An asparagine in a short loop, with helices nearby, is the landmark of this site on a tail assembly chaperone from Leucobacter. The binder is a nanobody (VHH). Every structure here is a model, and each rise or fall in binding comes from computation, with no measurement to confirm it.

Target sequence: MTETTRTKSAKKPADHKPANTATVKVKYAGAEFEVPVGAASSARLLRLLEKNAIAAAIERLIGDDGYDRLLDAIEDGFGTDDMEKVAEFLGKALEAAGAKN

Starting nanobody: QVQLVESGGGLVQAGGSLRLSCAASGYISKIFQMGWYRQAPGKERELVAGIIWSSDATYYADSVKGRFTISRDNAKNTVYLQMNSLKPEDTAVYYCAASLYDYAGMFYWGQGTQVTVSS

Predicted starting complex, target first:
Amino acid sequence: MTETTRTKSAKKPADHKPANTATVKVKYAGAEFEVPVGAASSARLLRLLEKNAIAAAIERLIGDDGYDRLLDAIEDGFGTDDMEKVAEFLGKALEAAGAKN
Amino acid sequence: QVQLVESGGGLVQAGGSLRLSCAASGYISKIFQMGWYRQAPGKERELVAGIIWSSDATYYADSVKGRFTISRDNAKNTVYLQMNSLKPEDTAVYYCAASLYDYAGMFYWGQGTQVTVSS
Repeated sequence: MTETTRTKSAKKPADHKPANTATVKVKYAGAEFEVPVGAASSARLLRLLEKNAIAAAIERLIGDDGYDRLLDAIEDGFGTDDMEKVAEFLGKALEAAGAKN
Repeated sequence: QVQLVESGGGLVQAGGSLRLSCAASGYISKIFQMGWYRQAPGKERELVAGIIWSSDATYYADSVKGRFTISRDNAKNTVYLQMNSLKPEDTAVYYCAASLYDYAGMFYWGQGTQVTVSS
């Protein structure tokens, strides 16, 4: 069959393409998060780090939903969503994603 | 509250090496990251490398990747920049900078140290 007659909703490129990035799992505060491998090489992420835009950097790594899950996990585990804990996660995520020379 | 003091600059031939040091003192418990920036005459200050204070995560500008290494010693108060395979284009004043967990941008800056690479 060259092509089935199935009713294709918009052929999403993601349905038929390999992932553009692999991910690595990062455990923090009792939860797990998937972080793109090689994210530390992103020029857009680098600009966020230069600006010390910690929340935006995390959202770029794990998405808005992932960030909400992170805040919930931190609050559950430590009693508050302290910025120190959020920043600690960012450091671990970058290390896991290959942020090394 | 945080004082940053750079050292290790100087004159070096192209292809040579230098090691910069940045000693941090004061209330360093709120530092999130430290980095090296440089400014050549007539140019904007630009990132060279950074290191996350609480982890081993590092990042580099493309122009220095593979040649420069940022590191932090076990005493935790000093950050280093090992600069290898130096080029005349690396000539600049090099500044140490630090950011805090809860403030935008690099908040503390050193006075800078001159690096001059001759051809």

Numbering runs sequentially along each chain, with no antibody scheme. The landmark is target N52, which hydrogen bonds with the binder's CDR1 and CDR3 loops. Nearby, binder F32 and Y101 rest on the target helix around A87, and CDR2 covers its continuation toward E95. Each variant is made from the best design so far, called the reference, and compared with it.

What happens with S99->D and Y101->T together? In CDR3, binder S99 lies against target N52 and hydrogen bonds to it, while binder Y101 rests on target E84 and A87.

Result: Predicted binding is far weaker, and the model finds no reliable pose. A new charge beside the asparagine or the loss of the aromatic ring could each be responsible.

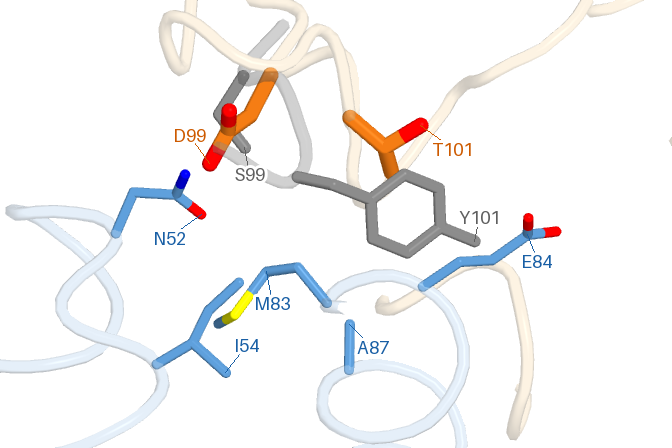
S99->D and Y101->T laid onto the reference pose near target N52, I54, M83, E84 and A87, with old side chains gray, new ones orange and target residues blue. Each close-up shows one of several predicted models, with close polar atoms joined by dashes; the description keeps to bonds found in a majority of the models.

How does S99->T fare alone? Threonine keeps the hydroxyl that the binder's serine offers to target N52 and adds a methyl group.

Result: Computed binding goes down sharply, with no dependable placement on the target. The space beside N52 may be too tight for a branched side chain.

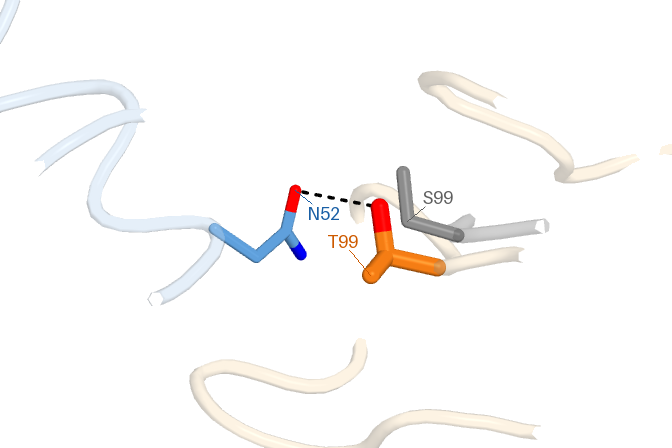
S99->T beside target N52.

What does Q33->L do in CDR1? Binder Q33 hydrogen bonds to target N52 and to the backbone of target L49.

Result: The variant is far less likely to bind, by the model, and its pose is uncertain. Leucine is similar in size to glutamine, but its side chain cannot hydrogen bond, which probably explains the loss.

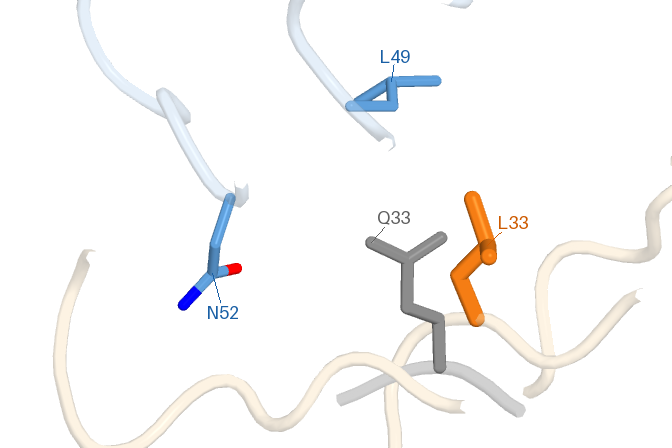
Q33->L with target L49 and N52.

What if F32->Y accompanies S99->G? Binder F32 sits on a nonpolar patch of target I54, A87 and L90, and binder S99 bonds to target N52.

Result: The pair is expected to hurt greatly, and no trustworthy pose emerges. Tyrosine may push a hydroxyl into an oily patch, while glycine gives up the serine's hydrogen bond. Their effects cannot be separated.

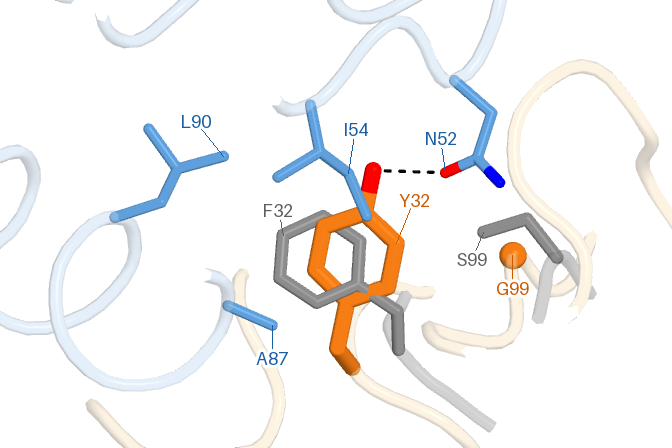
F32->Y and S99->G with target N52, I54, A87 and L90.

How does A104->T compare? This binder alanine in CDR3 only grazes target K51 and N52.

Result: Computed binding is about the same, so the starting design remains the reference. Threonine just brushes N52, and binder Y60 loses its contact with target N101. The larger side chain seems to find little to hold.

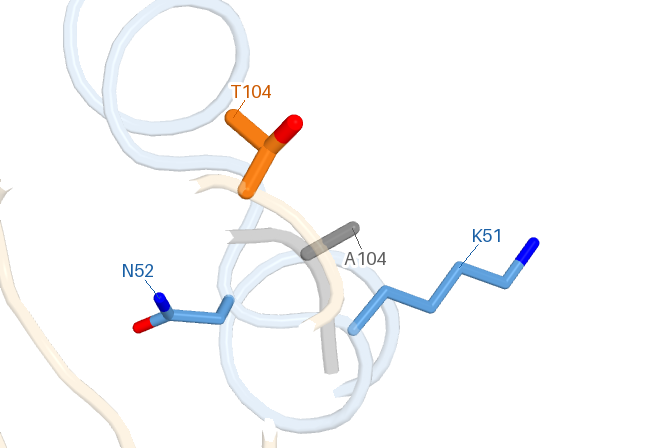
A104->T near target K51 and N52.

What comes of Y103->S with A104->E? Binder Y103 bonds to target N52 through its backbone, while A104 skims target K51 and N52.

Result: The variant is predicted to bind better, and both replacements enter the reference. Serine keeps the backbone bond, which needs no aromatic ring, and glutamate lies loosely along target K51 through A55. These light contacts do not explain the gain, and neither replacement can take the credit alone.

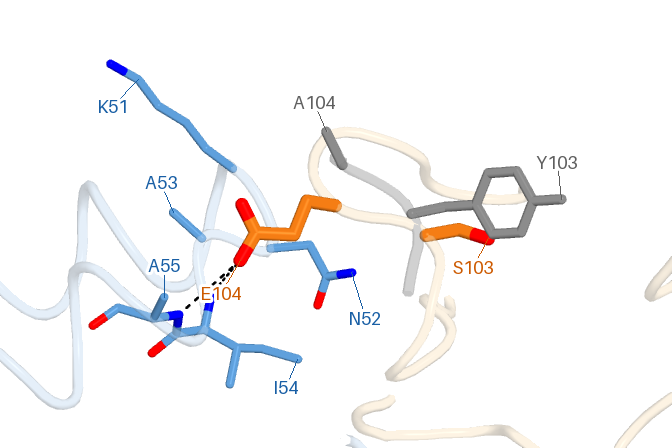
Y103->S and A104->E near target K51, N52, A53, I54 and A55.

What is the effect of M106->E? Binder M106, also in CDR3, makes only glancing contact with target N52.

Result: Predicted binding is essentially unchanged, and the reference keeps methionine. Glutamate touches N52 just as faintly, suggesting that this side chain contributes little to the interface.

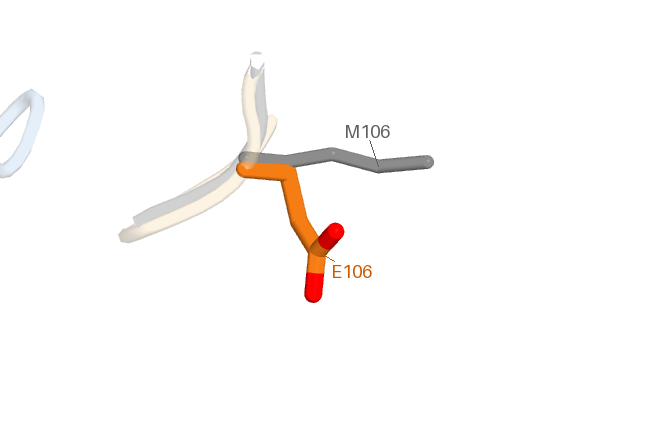
M106->E, with no target residue close enough to draw.

What about S99->K? A long, positively charged side chain takes the place of the binder serine that bonds to target N52.

Result: The variant is predicted to bind far worse. Lysine still lies against N52, but its hydrogen bond goes to the backbone of target E50, which binder Y37 now also engages. Binder A57 loses target L94 and E95, and binder T58 loses a backbone bond to target A99. Making room for lysine appears to loosen CDR2, so new local bonds can come with costs elsewhere.

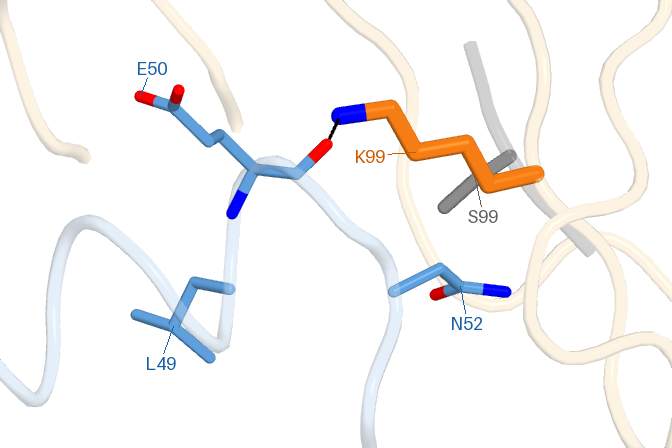
S99->K with target L49, E50 and N52.

How do Q33->L and Y59->F fare together? Binder Q33 links target N52 with the L49 backbone, and binder Y59 in CDR2 leans on target L46 and L49.

Result: Computed binding goes down steeply. Phenylalanine preserves the ring's packing, but leucine loses the glutamine's hydrogen bonds and scarcely reaches L49. Binder T58 also loses its bonds to target A99. Q33->L is the likelier cause, since it is expected to hurt even on its own.

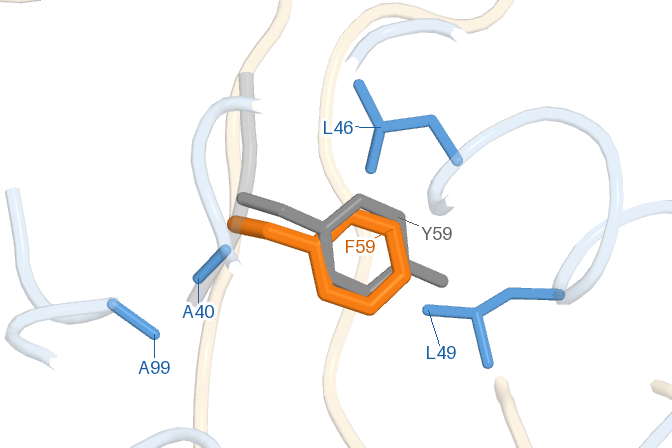
Y59->F with target A40, L46, L49 and A99.

What does S99->D do by itself? The binder's neutral hydroxyl against target N52 becomes a short, negatively charged carboxylate.

Result: Predicted binding is weaker. The nanobody adopts a different pose, in which the aspartate forms a salt bridge with target K92. This suggests that the carboxylate fits poorly beside N52, and that the new charge pair does not make up for the original arrangement.

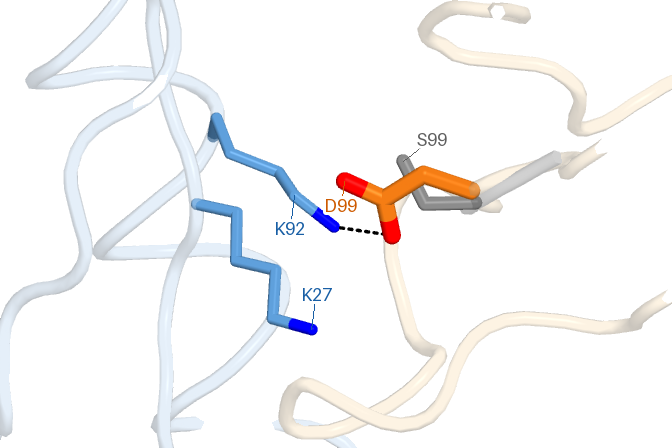
S99->D with target K27 and K92, the old binder laid onto the new pose.

What follows from E104->P? Binder E104 lightly brushes target K51 through A55, and proline removes its charge while restricting the backbone.

Result: Computed binding holds about level, and the reference keeps glutamate. Proline only grazes target N52, and binder T58 loses a hydrogen bond to the target A99 backbone. The negative charge at binder position 104 therefore seems dispensable.

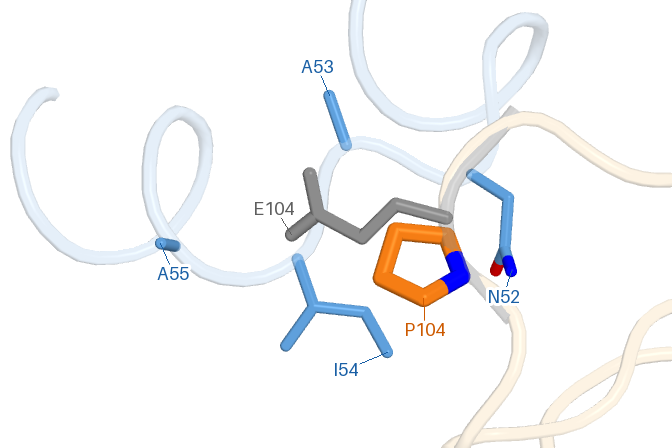
E104->P near target N52, A53, I54 and A55.

What if Y101->E is paired with S103->Q? Binder Y101 covers target E84 and A87, and the backbone of binder S103 bonds to target N52.

Result: By the model, this variant is much less likely to bind. The glutamate touches target M83 instead, and the glutamine hardly meets N52, losing the backbone bond. Binder F32 gains target M83, binder I52 trades target L94 for A87 and L90, and binder A57 leaves L94 and E95. Repulsion from target E84 could drive this shift along the helix, though either replacement may contribute.

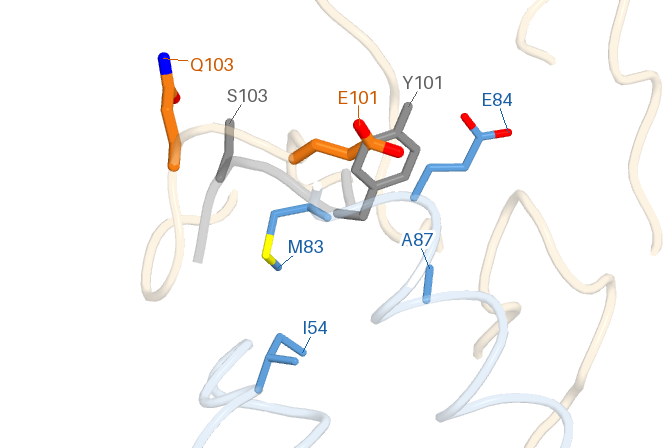
Y101->E and S103->Q with target I54, M83, E84 and A87.

How does L100->Y turn out? Binder L100 meets target N52 through a backbone hydrogen bond.

Result: The replacement is expected to help and joins the reference. Tyrosine makes the same backbone bond, so direct contacts do not account for the gain. Its ring may steady the shape of CDR3, but that is conjecture.

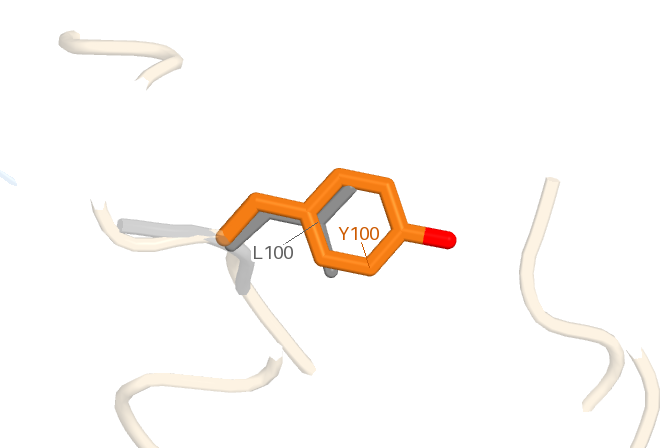
L100->Y, with no target residue near enough to draw.

What do Y101->H and E104->D do together? In the current reference, binder Y101 spreads over target M83, E84 and A87, and binder E104 rests against target A53.

Result: Predicted binding is much weaker. Histidine retains only E84, aspartate has no lasting contact, and binder F107 comes away from target N52. Both side chains are smaller and probably cover too little surface. The earlier tolerance of proline at 104 points toward the lost tyrosine, without proving it.

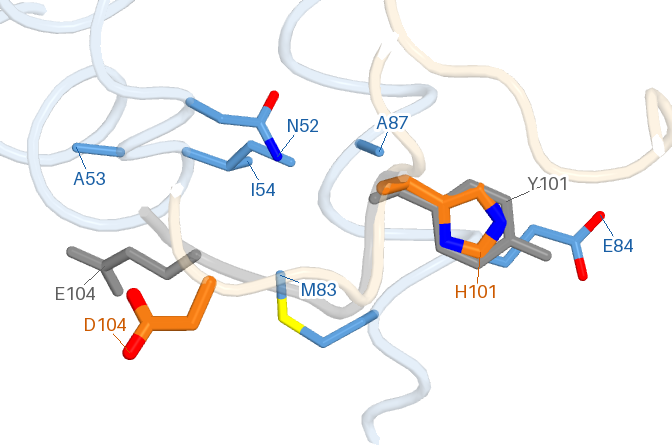
Y101->H and E104->D with target N52, A53, I54, M83, E84 and A87.

What happens with T58->V in CDR2? Binder T58 pairs backbone to backbone with target A99 and K100, near the end of the target chain.

Result: Computed binding goes up, and valine is carried forward. It keeps the backbone bond to target A99 and nestles against target K100 and N101. Binder I52 gains contact with target G91, while binder Y60 stops packing against N101 and binder F68 loses its backbone bond to it. Swapping a hydroxyl for a methyl preserves the branched shape and may better suit the nonpolar parts of this tail.

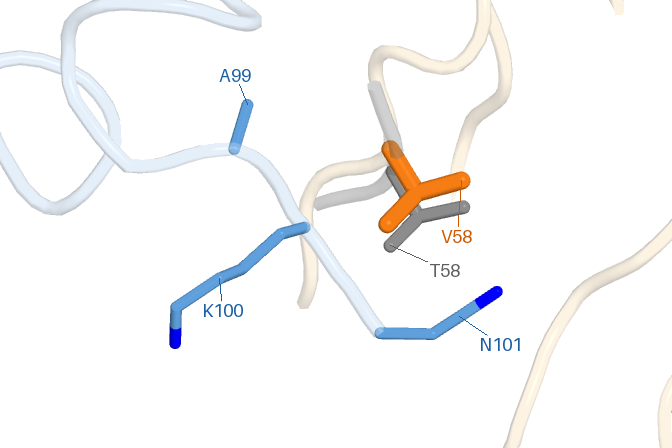
T58->V with target A99, K100 and N101.

How does V58->H with E104->Y compare? Binder V58 bonds to the target A99 backbone and lies against K100 and N101, while binder E104 touches target A53.

Result: The variant is predicted to bind worse, so the reference stands. Tyrosine keeps the A53 contact. Histidine touches target N101 and bonds to its backbone, but gives up A99 and K100. Losing the backbone pairing is a plausible cause, although neither replacement is tested alone.

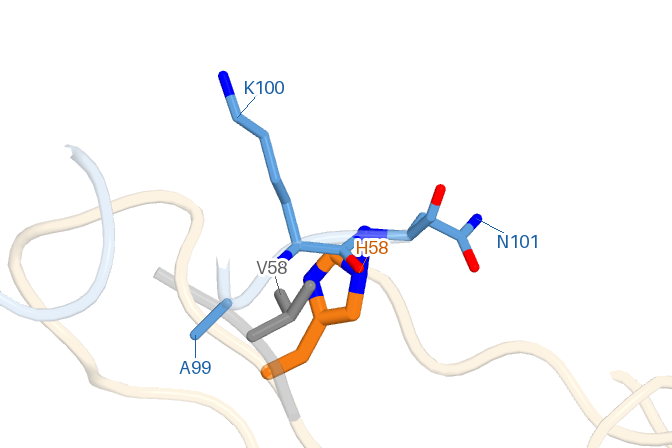
V58->H with target A99, K100 and N101.

The best design overall carries T58->V, L100->Y, Y103->S and A104->E. It is predicted to bind far better than the start, and its interface is modelled with confidence.

Final nanobody: QVQLVESGGGLVQAGGSLRLSCAASGYISKIFQMGWYRQAPGKERELVAGIIWSSDAVYYADSVKGRFTISRDNAKNTVYLQMNSLKPEDTAVYYCAASYYDSEGMFYWGQGTQVTVSS

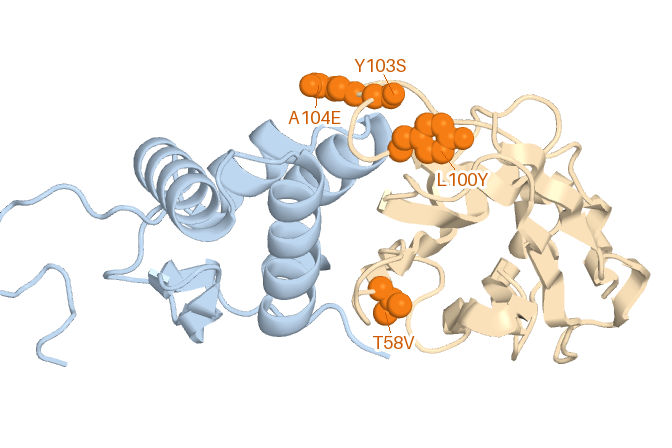
The whole final complex, with the target pale blue, the binder pale orange and side chains that differ from the start as orange spheres.

The predictions favor a binder that surrounds target N52 with hydrogen bonds, from glutamine at binder position 33, a small, neutral serine at 99 and the backbone at 100 and 103. Tyrosine is favored over leucine at 100, and serine at 103 is favored in combination with glutamate at 104, though the contacts do not show why.

Around this polar center, they favor broad packing. Binder F32 covers target I54, A87 and L90, binder Y101 covers M83, E84 and A87, and an aromatic ring at binder position 59 meets L46 and L49. Binder I52 and A57, never varied, continue the contact along the helix. At binder position 58, a compact valine that preserves backbone pairing suits the target's tail.

Binder positions 104 and 106 appear to allow some variety. The predictions argue against leucine at 33, against branching, bulk or charge at 99, and, on the evidence of paired replacements only, against altering F32 or trading Y101 for a smaller or acidic residue.